# Shaping a minibinder against a folate pathway enzyme

Target sequence: MANKVTAYLALGSNIDDRLAFLVKAETMLRTHPEIELLKTSKIYETEPWPRNELPNNHPHEEEGQKWFLNQVVEIKTPLSPQKLADVIAIIEQKIGRIKREHWGAREIDIDILLYGGQIIDTPDLHIPHRHMQDRQFVLVPLVEIAPELKDPLTGRKFSKILEEVKKEDNHKVTPFL

Starting binder: MTKEEFVEMLIKELTDIVEVEYKKFKAEGLGYEEILLKLINIRYKFIDENKAAPEDQIILYDALEEKVKELQ

Structure prediction before any mutation:
């Protein structure tokens, strides 16, 4: 009964009605009977190119492809890491099944960033999510909602890791509208 | 009133609000994504004010999305 674990999920969308896909995913997480949505970050828009070049519909990419919208949520759940991943896959499938024409682009991606303090490295599941410590589009919204959170791999605060990443990476991550 | 009738009432109330606000924002010159974001925030307020059950919240989101597509 009291086996609920705090987890962090990253949501992203970069094609067609990206905001609608992201909000639908958040709503499906919020309304799932075994998921309690605790915190939701702002939605951020993530630059795919150097800051002074802004491709809205890049001509060499799939039709409808746009900049990523990214968001991080904090949840509490009794689901095991694998069962949580299974629920996420179902949510992604339900949203993605509405729009199948663009195979290289994704209506929605939902990734498990962290699951309590656990470190899981199996063929099917990697927690903490691989490379999250290098990605401003994960770190910015994560630190917004969990400023004191520490990386279980290193014991370092993600807020500190974000400060270091910003010094070396000009990747633009800005609040959306 | 049945649960189905209550949900149908919530759908109608929300879609009436969405139609009025969509037309207002469109007349103000706002783009589609900005309008959609504002309407989504209105839905959150609507859900809170009417204490919509979790299972009905996705139904209300779908109704909002469908209405916006009709108005485009």
């Amino acid at each position: 009964m009291a086996n609920k674990v705090t987890a962090y999920l990253a949501l992203g969308s970069n094609i067609d009605d990206r905001l609608a896909f992201l909000v639908k995913a958040e709503t499906m997480l919020r309304t799932h009977p075994e998921i309690e949505l605790l915190k939701t970050s702002k939605i951020y828009e993530t630059e795919p190119w150097p800051r002074n070049e802004l491709p809205n519909n890049h001509p060499h990419e799939e039709e409808g492809q746009k900049w990523f919208l990214n968001q991080v949520v904090e949840i509490k759940t009794p689901l095991s890491p694998q069962k949580l991943a299974d629920v996420i896959a179902i949510i992604e499938q339900k949203i993605g099944r509405i729009k199948r024409e663009h195979w290289g682009a994704r209506e929605i991606d939902i990734d498990i960033l962290l699951y309590g303090g656990q470190i899981i490295d199996t063929p099917d599941l990697h927690i903490p999510h691989r490379h999250m410590q290098d990605r401003q589009f994960v770190l910015v919204p994560l630190v917004e909602i969990a400023p004191e959170l520490k990386d279980p791999l290193t014991g370092r605060k993600f807020s500190k890791i974000l400060e270091e990443v910003k010094k070396e990476d000009n990747h633009k991550v800005t609040p959306f509208l | 009133m049945t649960k189905e009738e209550f949900v149908e009432m919530l759908i109608k109330e929300l879609t009436d609000i969405v139609e009025v606000e969509y037309k207002k924002f469109k007349a103000e010159g706002l783009g589609y994504e900005e309008i959609l974001l504002k309407l989504i925030n209105i839905r959150y307020k609507f859900i809170d004010e009417n204490k919509a059950a979790p299972e009905d919240q996705i139904i209300l989101y779908d109704a909002l999305e469908e209405k916006v597509k009709e108005l485009q």

The target is 2-amino-4-hydroxy-6-hydroxymethyldihydropteridine diphosphokinase from a Patescibacteria bacterium, possibly just one domain of it. The second and third helices of the 72-residue binder lie against a target helix running from R18 to T31, with nearby D17 and F176 also in reach. Every structure and binding verdict here comes from computation, not experiment.

Each candidate adds substitutions to the reference, the best design so far.

## 1. What do Q57E, I58V and E65F do?

The calculation strongly favors them, and this candidate becomes the reference. F65 replaces a glutamate that sat near the target's like-charged D17, and rests against D17 and A20. E57 gains a salt bridge to target R30, while V58 trades K24 and T27 for M28. Binder K69 also pairs with D17. Better charge matching plausibly contributes, though no single substitution can take the credit.

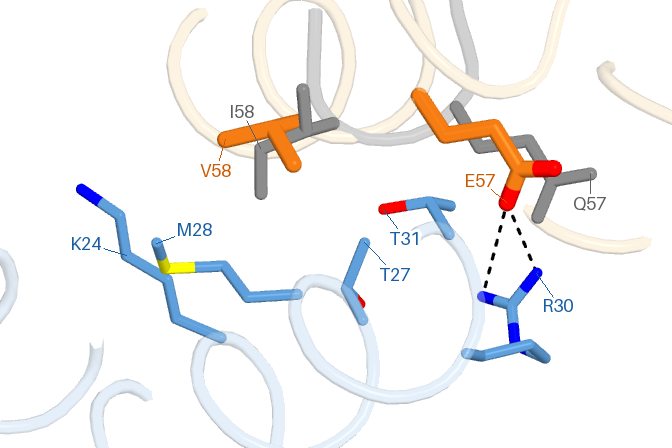
I58V and Q57E near target K24, T27, M28, R30 and T31, with old side chains gray, new ones orange and target residues blue. The close-ups each come from a single predicted structure, whose polar contacts are dashed; some don't hold up in repeat predictions, and the text doesn't count them.

## 2. How do L37M and Y61L fare?

The candidate is more likely to bind, by the model, and both substitutions carry forward. M37 reaches target L19 as well as L177. L61 gives up tyrosine's hydrogen bond to the target's A20 backbone but touches T27 alongside V23 and K24. Binder R43 and Y44 lose hydrogen bonds too, so nonpolar fit may matter more here.

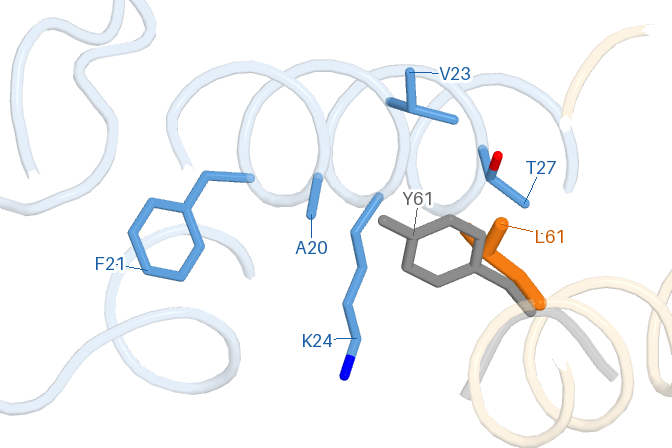
Y61L beside target A20, V23, K24 and T27.

## 3. What about E33M with L61R?

This pair is heavily disfavored, and the model cannot place the binder reliably. Methionine cannot keep E33's salt bridge to target R18, and arginine would bring positive charge toward target V23 and K24. Either could be responsible.

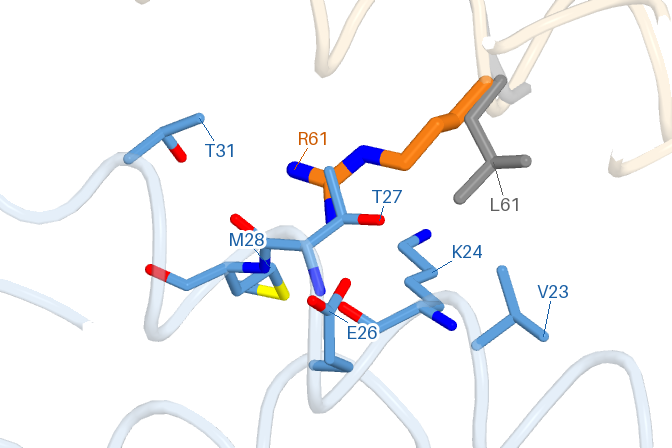
L61R, overlaid on the earlier design's pose, near target V23, K24 and T27.

## 4. What happens with L36F and F65Y?

The calculation disfavors them. F36 adds target V23 to its contacts and Y65 hydrogen-bonds to D17, but binder L61 loses T27. The extra bulk may shift the fit.

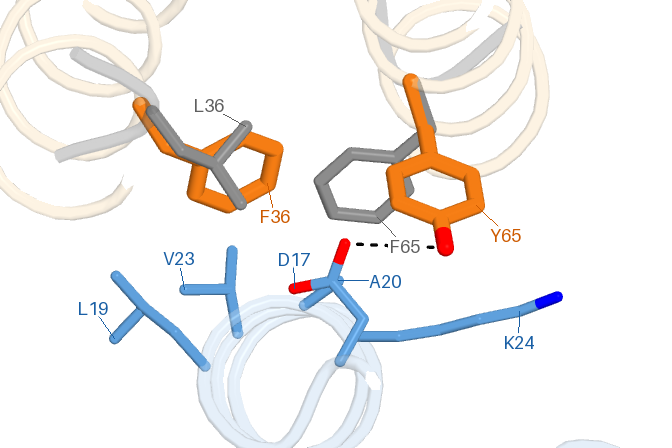
L36F and F65Y with target D17, L19, A20, V23 and K24.

## 5. Where do K23Y, Y44R and E55K lead?

The predicted likelihood of binding is about unchanged, so the reference stays. Binder positions 23 and 55 have no lasting target contact, before or after. Y44 only grazed the target, whereas R44 sits near its like-charged R30, and binder E57 loses its bridge to that residue.

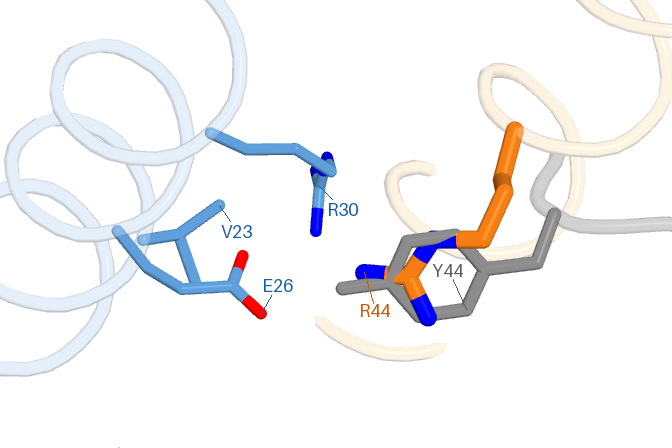
Y44R near target V23, E26 and R30.

## 6. How does the model judge E33R and V58T?

It finds the candidate far less likely to bind and settles on no dependable placement. Binder V58 made only glancing contacts, so suspicion falls on R33, which would confront target R18 with another positive charge.

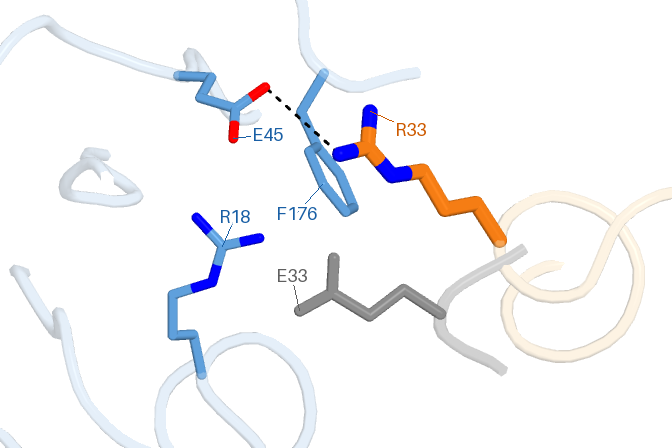
E33R beside target R18, E45 and F176.

## 7. What follows from E33D, E57K and D62P?

The calculation strongly disfavors the trio and leaves the binding geometry uncertain. All three original residues formed salt bridges, to target R18, R30 and K24 respectively. Aspartate shortens the reach, lysine reverses the charge, and proline removes a charge and may distort the helix.

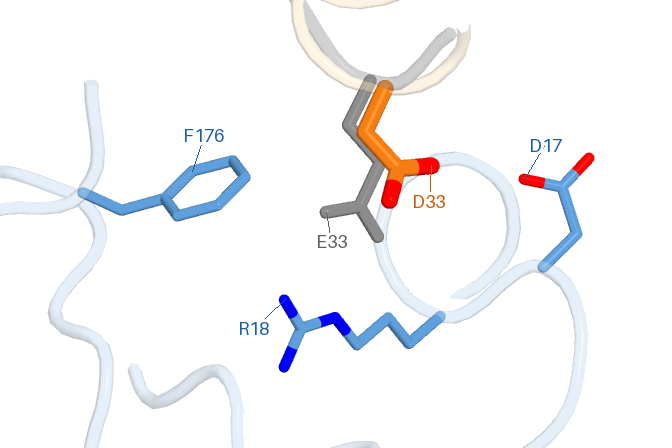
E33D, superimposed on the earlier design's pose, near target D17, R18 and F176.

## 8. What is the effect of E34S, L36A and R43E?

Binding becomes less likely, by the model. E43 removes a like-charge pairing with target R30, but S34 now only brushes L177, and A36 loses A20 and scarcely reaches L19. Binder L61 also leaves T27. The lost packing probably outweighs any charge relief.

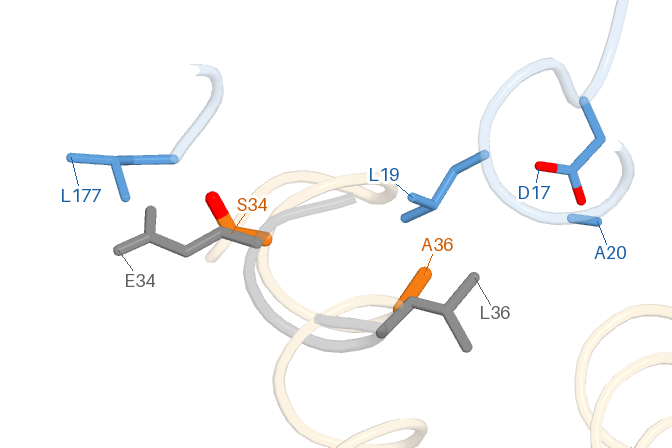
L36A and E34S with target D17, L19, A20 and L177.

## 9. How about E34V, I40M and F65T?

These are disfavored by a wide margin. V34 and M40 keep their contacts with target L177 and V23, but T65 hardly meets A20, where phenylalanine sat snugly. Binder L61 loses T27 as R43 regains a hydrogen bond to it. Shrinking position 65 is a plausible cause.

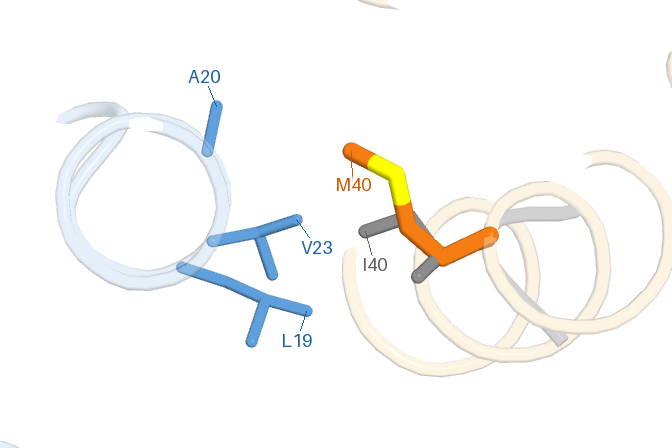
I40M beside target L19, A20 and V23.

## 10. What comes of E57Q, V58I and L61Y?

Restoring these starting residues makes binding less likely in the model. Q57 loses the bridge to target R30, I58 leans on T31, and Y61 gives up T27 while recovering its bond to the A20 backbone. Hydrogen bonds from binder R43 and Y44 return as well, apparently without compensating.

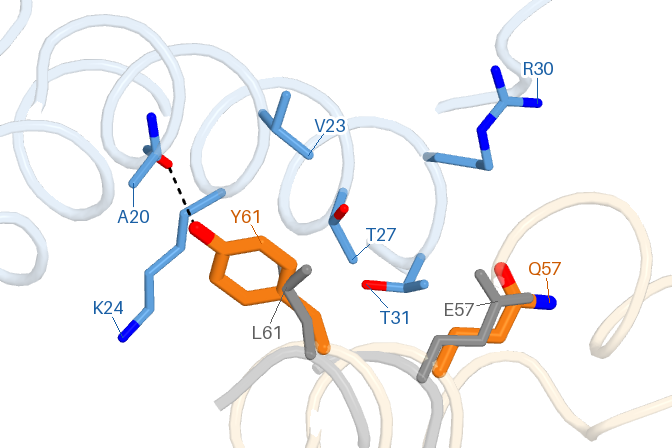
L61Y and E57Q near target A20, V23, K24, T27, R30 and T31.

## 11. How do F6Y, R43D and Y44R perform?

The calculation favors this candidate, which becomes the reference. R44 forms a salt bridge with target E26, though it remains near R30, and binder V58 regains M28. Neither Y6 nor D43 holds a steady target contact. Y44R brought no gain with its partners in candidate 5, so removing the neighboring positive charge at binder position 43 may be what lets it help.

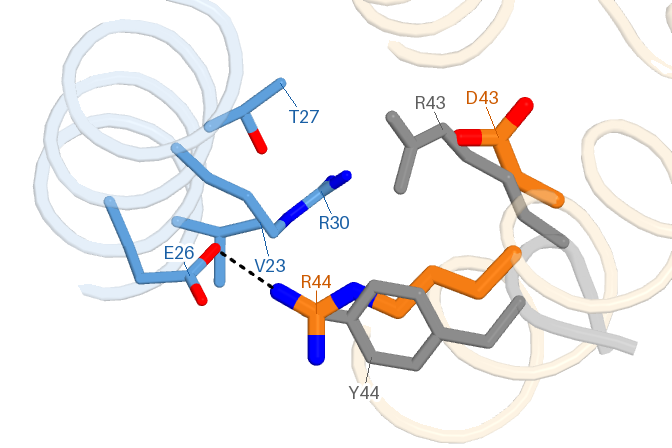
Y44R and R43D with target V23, E26, T27 and R30.

## 12. What changes with E33N, M37I and F65I?

The model rates the result less likely to bind. N33 touches target L19 and F176 but has no salt bridge to R18, a likely cost. I37 keeps L19 and adds L177, and I65 keeps A20, while binder I40 loses L19.

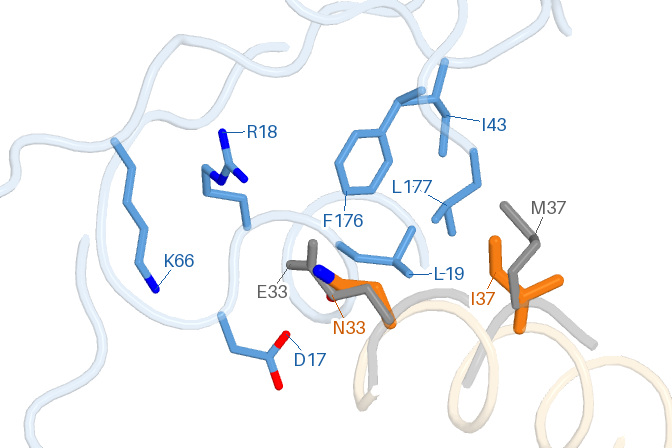
E33N and M37I near target R18, L19, F176 and L177.

## 13. What do L61M and F65L bring?

They are sharply disfavored by the calculation. M61 retains target V23 but loses K24 and T27. L65 still meets A20, and binder I40 slips off L19. Staying hydrophobic is apparently not enough, which suggests that shape matters.

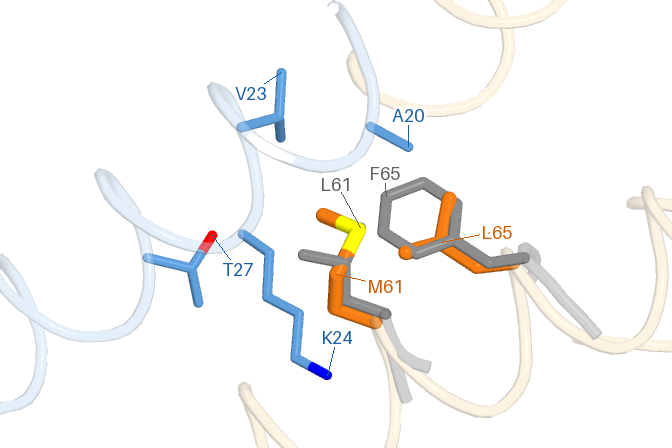
L61M and F65L beside target A20, V23, K24 and T27.

## 14. Where do L36F, R44K and F65H land?

This candidate is less likely to bind, by the model. H65 adds hydrogen bonds to target D17 and K24, and F36 keeps L19 and A20. However, K44 fails to hold the bridge to E26, and binder I40 loses L19. As in candidate 4, pairing F36 with a hydrogen-bonding ring at 65 brings no net benefit.

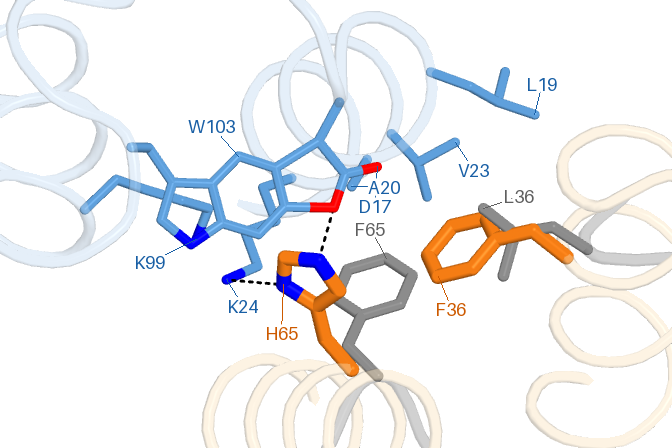
F65H and L36F with target D17, L19, A20, V23 and K24.

## 15. And V58I, L61F and F65L?

The calculation disfavors them. I58 keeps target M28 and L65 keeps A20, while F61 holds V23 and K24 but misses T27. Candidate 13 shares L65, loses K24 too and falls further, hinting that the reach of position 61 matters.

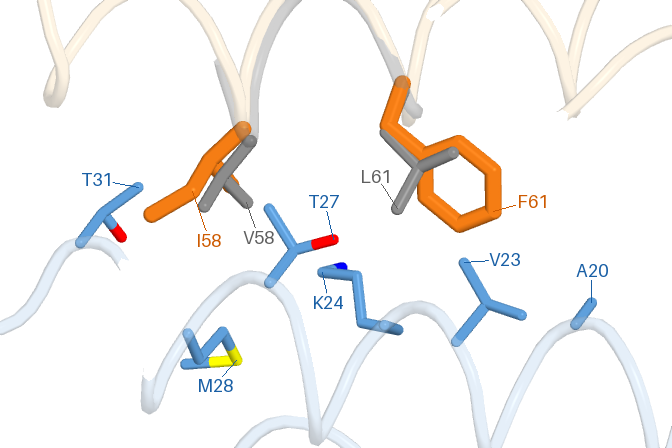
L61F and V58I near target V23, K24, T27 and M28.

## What does this target want?

Candidate 11 is the best overall, with a confidently modelled interface and far better predicted binding than the start. It carries F6Y, L37M, R43D, Y44R, Q57E, I58V, Y61L and E65F.

Final binder: MTKEEYVEMLIKELTDIVEVEYKKFKAEGLGYEEILMKLINIDRKFIDENKAAPEDEVILLDALFEKVKELQ

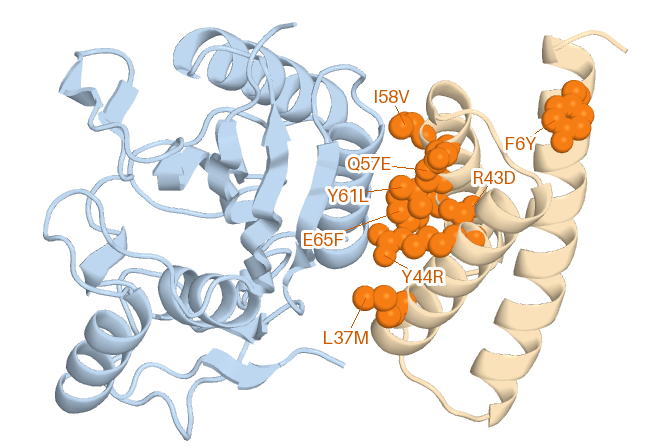
The final complex, with the target pale blue, the binder pale orange and side chains that differ from the start as orange spheres.

The predictions favor a nonpolar center, with binder L36, M37 and I40 covering target L19, A20 and V23. On the next helix, they favor leucine at 61 spanning V23, K24 and T27, phenylalanine at 65 over A20, and valine at 58 against M28.

Around that center they favor complementary charges: binder E33 with target R18, R44 with E26, E57 with R30, and D62 with K24. Binder Y32 hydrogen-bonds to D17 and P54 rests on T31, though neither was varied.

Because substitutions came in groups, individual lessons remain inferences. The predictions argue against replacing binder E33, shrinking L36 or F65, crowding positive charge near target R30, and trading close nonpolar fit for extra hydrogen bonds.